Mutating a minibinder against a DinB family protein

The starting design is a helical minibinder of 75 residues that lays its second and third helices against a DinB family protein from Planctomycetota.

Target: MDPYQALVQEFDQEMANTRTVLARIPEDKLDWKVHPKSNTLRWVGSHLASIPQWVDLAFRTDSLDVAPVGGEPYKNPEAESVAAMLRIFDQNVETARGILSSVKADEFWKPWSLLRGGTVLFTMPRWQVVRTFVINHTIHHRGHLCVYLRLLDVPVPGMYGPSADDPG

Starting design: SSSFFDADNPEDFMEDFIEMMLDMQDEYNEANNPSSADADRARRALIEFLRDMAQDYGIDDEEFEELLEEVLRRR

Modelled complex:
Amino acid sequence: MDPYQALVQEFDQEMANTRTVLARIPEDKLDWKVHPKSNTLRWVGSHLASIPQWVDLAFRTDSLDVAPVGGEPYKNPEAESVAAMLRIFDQNVETARGILSSVKADEFWKPWSLLRGGTVLFTMPRWQVVRTFVINHTIHHRGHLCVYLRLLDVPVPGMYGPSADDPG
Amino acid sequence: SSSFFDADNPEDFMEDFIEMMLDMQDEYNEANNPSSADADRARRALIEFLRDMAQDYGIDDEEFEELLEEVLRRR
């Protein structure tokens, strides 16, 4: 199998899984926190909705400076509602998937750099941006969201096989 | 002390993320062989990036320093 096709298939699976969990977020609990120092349920869901934007950054730029001299730092939006969260997620996924469908195989190997204040932090191939900052990052935060939903007694979808809430 | 339910908290994510980013920078440095001064500058900038990111996750500077120290101790 072409390694890029496998990565894109994994992207599709993980985004579909993420959407099902986002849709389960209870509207009346958006400001709930597992701990006073933790982020809100709104923040976690909004962060998950924004992560696919990194595909756009990885393939439409050669770099991102997260604190550019004289410019505005990057900031994730926070959604006002679950419906807004899903719209943001769907738009970002649609854009990302369009890019992944159209880029040539050699684009996945081209270097991409993360900078802070003009200093290169590291450079990696673009496929690694997708693997690390999109797929792995999504899975991690989705895991947190699933735990939070269980703490709120919300049924958790069976995306990794049968669960107590979804036998499968 | 831990929250009522201690699994998958932001500090665990941030600790793993710090380690991963330090590893990626180490790999970049091995491939590019920068001067000591350039490597030190890049490391400090990475730590500042990680600190800024930790604030987005509700991790204050004292907590961040503890996480960073823990990751560095294991390396």

Binder M21, M24, Y28, L46 and F49 cover a largely hydrophobic stretch of target strands around L121 and F122. Binder F17 rests on target F133, in a helix whose histidines meet binder F13 and Y57. Salt bridges join binder D52 to target R116 and binder E63 to target K37.

Every structure and outcome here is computed, and none is measured. Each mutant is made from, and compared with, the best design so far, called the parent. Mutations are always in the binder, and target residues are marked as such.

Is the E48→W mutant a stronger or weaker binder than the parent? Prediction: weaker. Both side chains lie against target R116 from the third helix, but only glutamate complements its positive charge. That loss may outweigh a new contact between binder D56 and target W43.

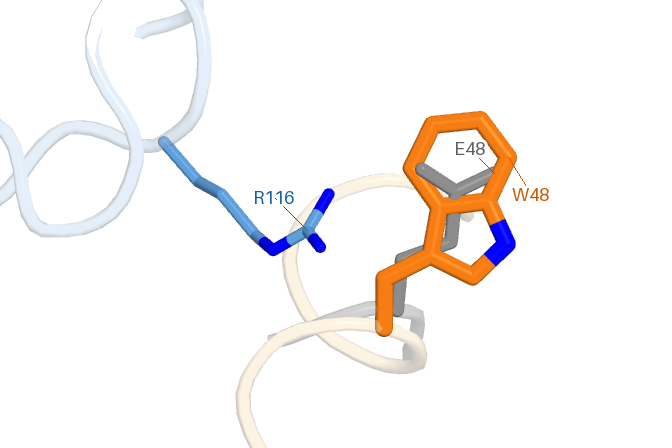
E48→W beside target R116, with the old side chain in gray, the new one in orange and the target residue in blue. Dashes in these pictures mark polar contacts in a single prediction; only those that persist from model to model count as bonds in the text.

Would Y28→W make the binder better? Prediction: probably not; it looks worse. From the second helix, tryptophan touches target V120, F122 and T123 just as tyrosine does, so the contacts do not explain the drop.

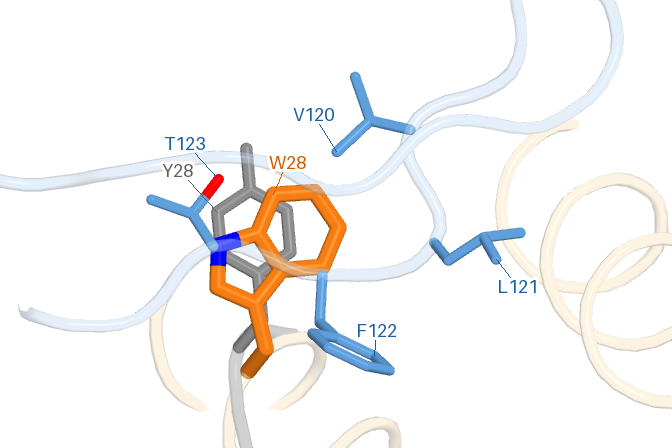
Y28→W with target V120, L121, F122 and T123.

Does Y28→I bind more tightly or more loosely than the parent? Prediction: far more loosely. The mutant cannot be placed reliably on the target. Tyrosine's particular size and shape may suit these strands better than either a short, branched side chain or a larger ring.

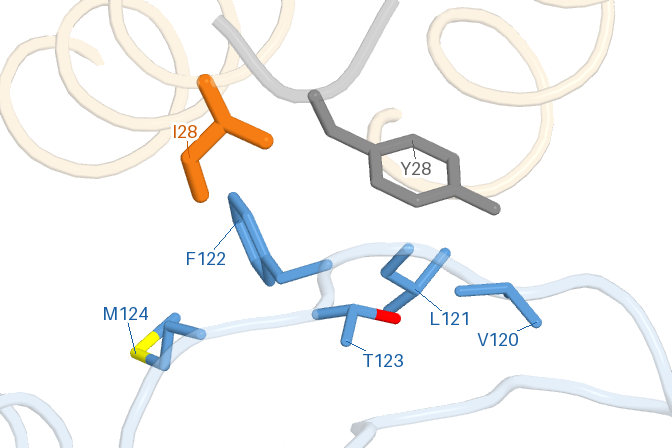
Y28→I with target residues V120 through M124.

Can we make D6→L/M24→L without losing binding? Prediction: yes, binding should improve, and this becomes the parent. L6 grazes target H140 from the first helix, where D6 has no steady partner. In the second helix, L24 keeps methionine's contacts with target F122 and M124 but gives up target F133. Binder F13 also gains target H144. The less flexible leucine may suit the hydrophobic strands, though neither mutation can be credited alone.

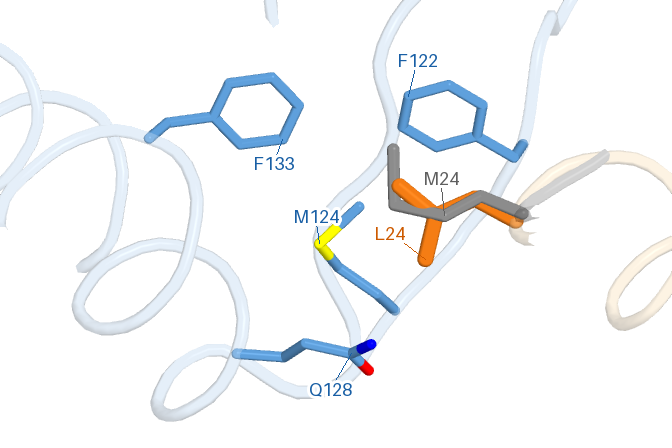
M24→L with target F122, M124, Q128 and F133.

Is F4→V/L24→T/Q25→R stronger or weaker than the parent? Prediction: much weaker, with no dependable binding position. In the parent, F4 of the first helix has no lasting contact, L24 sits on target F122 and M124, and Q25 hydrogen-bonds to the backbone of target L121. Disturbing those last two residues is the likelier cause, but their effects cannot be separated.

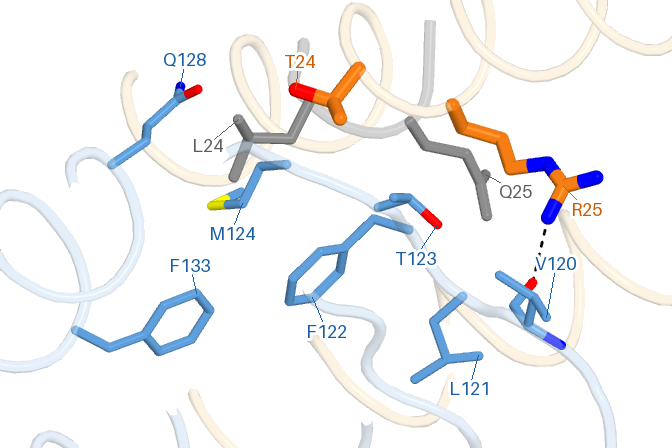
L24→T and Q25→R near target L121, F122 and M124.

Would F49→K improve the binder? Prediction: probably not; it looks far worse. The parent's F49, in the third helix, nestles against target V66 and L121, while the mutant finds no convincing placement. A charged lysine is presumably costly among these nonpolar side chains.

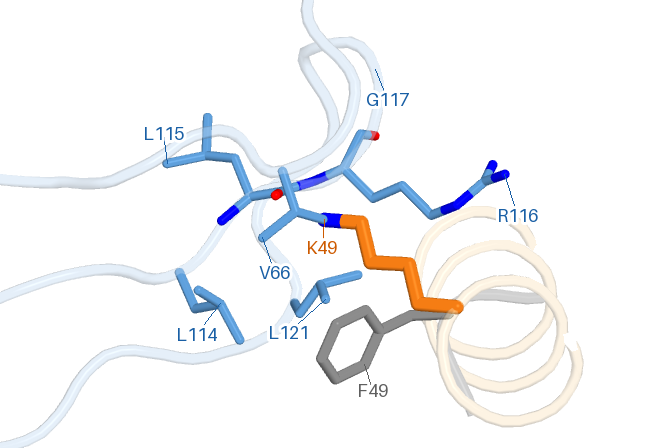
F49→K, laid onto the parent's pose, near target V66, L114, R116 and L121.

Does G58→D hold the target more tightly or more loosely? Prediction: far more tightly, and it becomes the parent. The loop glycine only brushes target K37. Aspartate lies against target S38 and N39 and hydrogen-bonds to target Y148 and to both the backbone and side chain of target N39. A carboxylate accepts hydrogen bonds well, which plausibly explains the gain. The binder also shifts: F17, L46 and F49 gain target T132, F122 and F133 respectively, while F13, M20 and Y28 lose target H144, T132 and T123.

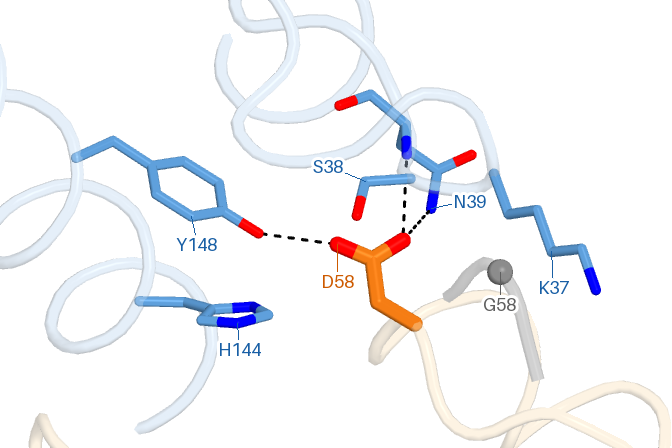
G58→D with target K37, S38, N39, H144 and Y148.

Can we introduce A42→S/M53→V without harming binding? Prediction: no, binding likely drops sharply. Both sit in the third helix. Serine turns a glancing contact with the strands into a hydrogen bond to the backbone of target V120, but the shorter valine loses methionine's hold on target H137. The binder moves, and F17 also leaves target H137 and T132. Lost packing may outweigh the new bond, though either mutation could be responsible.

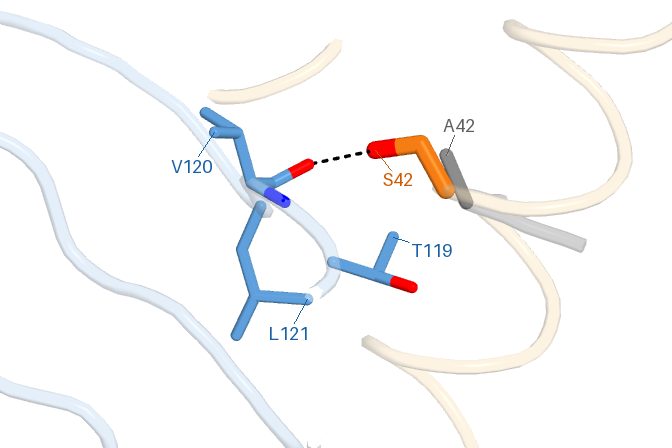
A42→S with target T119, V120 and L121.

Is F17→Y a stronger or weaker binder than the parent? Prediction: much weaker. From the second helix, phenylalanine contacts target T132, F133 and H137, of which tyrosine keeps only the last. Binder Y57 loses target H137, and binder Q55 loses its backbone hydrogen bond to target N39. The added hydroxyl seems to fit poorly here and to unsettle other contacts.

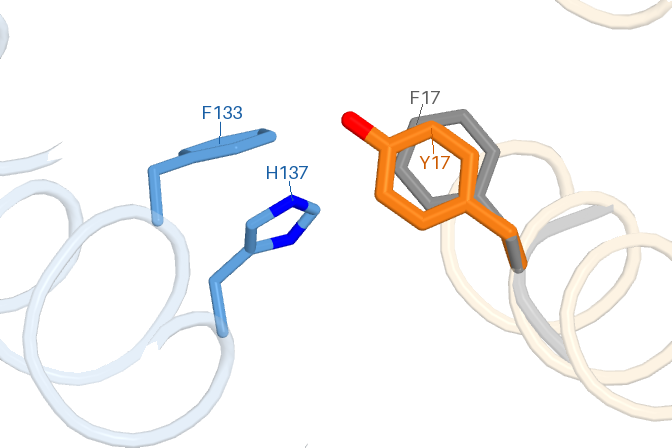
F17→Y near target F133 and H137, with the parent laid onto the mutant's pose.

Would E48→W/Y57→A make a better binder? Prediction: probably not; it looks much worse. In the third helix, Y57 touches target H137, H140 and H141 and hydrogen-bonds to the first and last, whereas alanine reaches only target H140. W48 stays against target R116, but the binder shifts and D52 loses its salt bridge to that arginine. Since E48→W is unfavorable alone, alanine's share of the damage is uncertain.

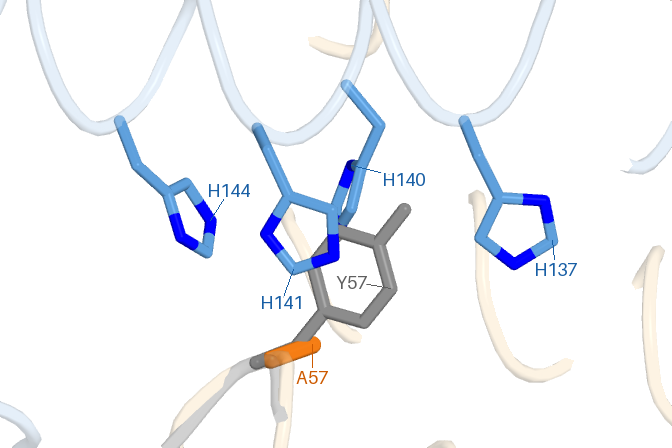
Y57→A with target H137, H140, H141 and H144.

Does S1→F/M20→Y/Q25→L bind more tightly or more loosely? Prediction: far more loosely. The terminal position has no steady partner either way. In the second helix, Y20 hydrogen-bonds to target Q128, which methionine only skims, but leucine cannot make Q25's bond to the backbone of target L121. Binder L24, Y28 and L46 all lose target F122. A loosened grip on the strands is a plausible cause, though no single mutation is isolated.

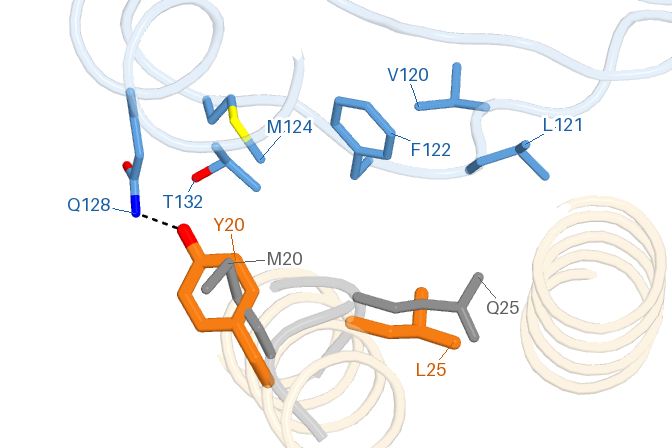
M20→Y and Q25→L near target L121, F122, Q128 and T132.

Can we make D8→E without losing binding? Prediction: yes, binding should hold steady. The longer side chain reaches from its loop to target H140, where aspartate has no lasting contact. This brings no clear gain, so the parent stays.

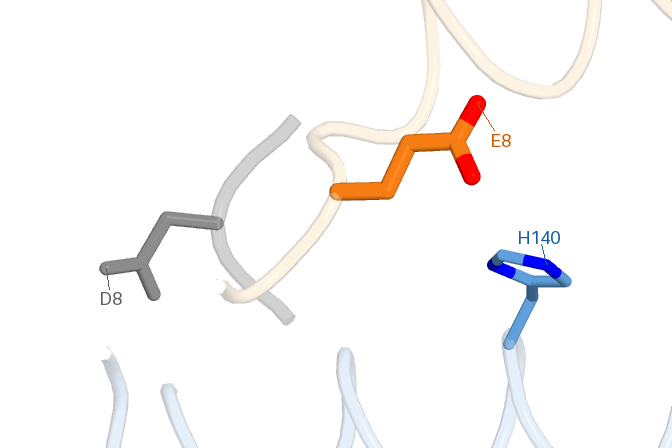
D8→E near target H140, with the parent laid onto the mutant's pose.

Is F13→Y/F49→W/Y57→D stronger or weaker than the parent? Prediction: stronger, and all three are carried forward. Y13, in the second helix, replaces packing against target H137 with a hydrogen bond. W49 trades target V66 for F122 while keeping target L114, L121 and F133. D57 gives up tyrosine's bonds to target H137 and H141 for one to target H140. Elsewhere, binder D58 gains a bond to target S38, while binder F17, Y28 and E48 lose some packing. The larger ring may fill the hydrophobic patch better while the histidines find new polar partners, but the credit belongs to the set.

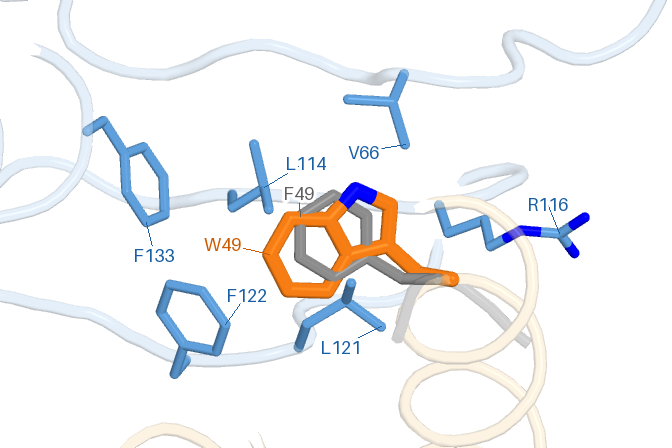
F49→W with target V66, L114, R116, L121, F122 and F133.

Would Y28→E make the binder better? Prediction: probably not; it looks worse. Glutamate hydrogen-bonds to target T123 but abandons the ring's contact with target V120, and binder L24 loses target M124. The new bond apparently does not repay the lost packing.

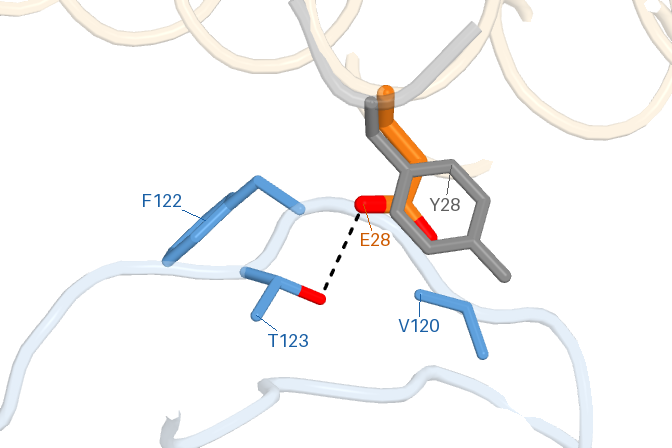
Y28→E with target V120, F122 and T123.

Does A39→K/R41→K bind more tightly or more loosely? Prediction: neither; it binds about as well, and the parent is kept. In the third helix, position 39 has no steady contact and position 41 only grazes target T119, before and after, so probably little depends on them.

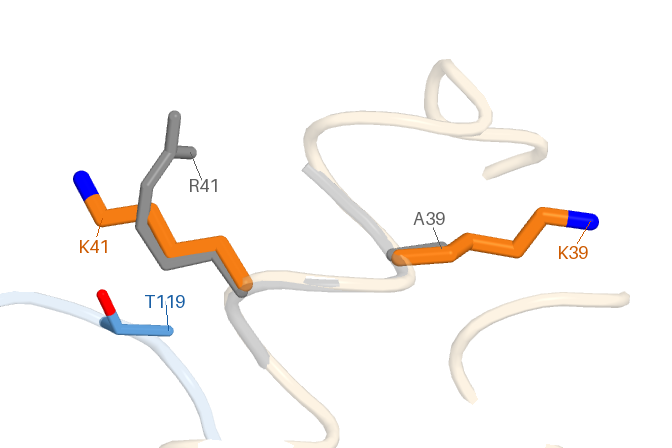
A39→K and R41→K with target T119.

Can we introduce S3→E/M20→E without harming binding? Prediction: yes, binding should stay level, so the parent remains. Position 3, in the first helix, stays unengaged. E20 replaces methionine's packing against target T132 with hydrogen bonds to target Q128 and T132, seemingly an even trade at this polar spot.

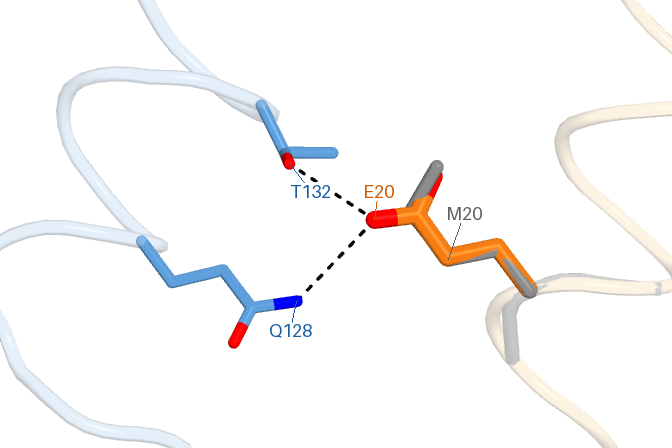
M20→E with target Q128 and T132.

Is S2→R a stronger or weaker binder? Prediction: neither; it is about on par with the parent, which stays. Neither serine nor arginine makes a lasting target contact from this part of the first helix.

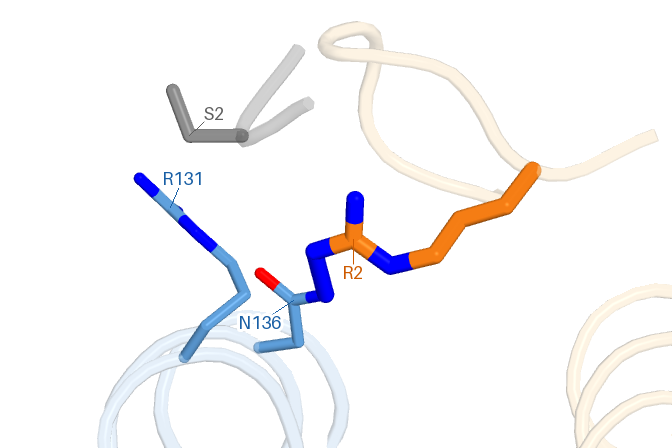
S2→R with target R131 and N136, the parent laid onto the mutant's pose.

Would P10→T/Y13→F improve the binder? Prediction: probably not; it looks unchanged and is not kept. Early in the second helix, T10 retains proline's contact with target H144 and adds a hydrogen bond to it. F13 returns from bonding with target H137 to packing against it, joined by binder F17 and M53. The Y13 hydroxyl may be dispensable, unless threonine is compensating for its loss.

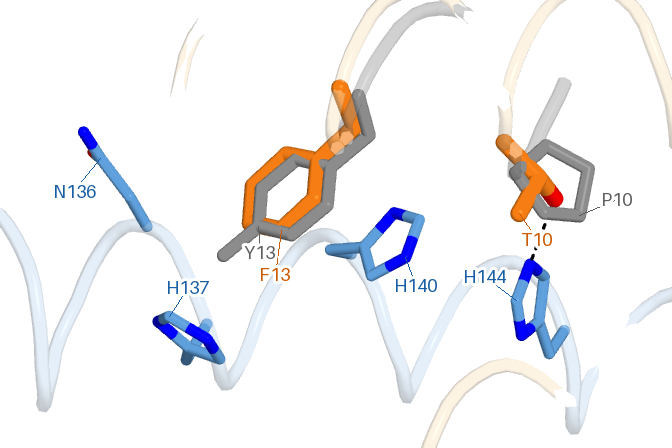
P10→T and Y13→F with target N136, H137, H140 and H144.

The best design carries D6→L/F13→Y/M24→L/F49→W/Y57→D/G58→D. It is predicted to bind far better than the start, with a confidently modelled interface.

Final design: SSSFFLADNPEDYMEDFIEMMLDLQDEYNEANNPSSADADRARRALIEWLRDMAQDDDIDDEEFEELLEEVLRRR

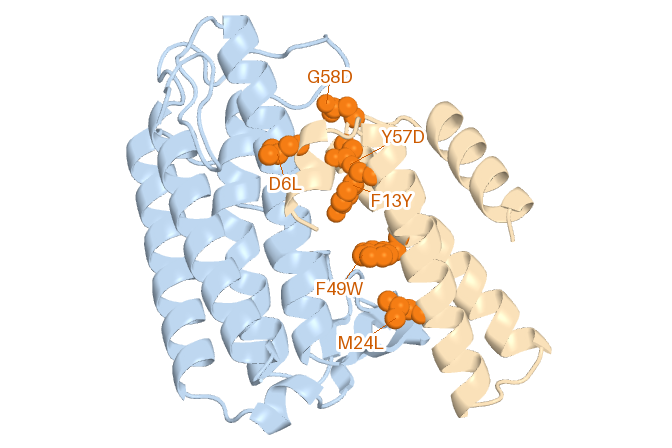
The whole final complex, with the target pale blue, the binder pale orange and side chains that differ from the start as orange spheres.

The predictions favor a binder that covers target L114, L121, F122, M124 and F133 with nonpolar side chains: phenylalanine at binder position 17, methionine at 21, leucine at 24 and 46, and an aromatic ring at 49. Along the same strands they prefer tyrosine at 28 to tryptophan, isoleucine or glutamate. Glutamine at 25, which bonds to the target backbone, and methionine at 53 look worth keeping, though the evidence comes from combined mutations.

Around that core, the predictions favor well-placed acids. The clearest gain is aspartate at 58, facing target S38 and N39. Binder E48 and D52 suit target R116, and aspartate at 57 suits target H140, at least alongside binder W49 and an aromatic residue at 13. Position 20 accepts methionine or glutamate, and the mutations tried at 2, 3, 8, 39 and 41 make little difference. The changes to avoid, by these predictions, are lysine at 49, a ring hydroxyl at 17, tryptophan at 48, and new hydrogen bonds that come with a net loss of packing on the target's strands.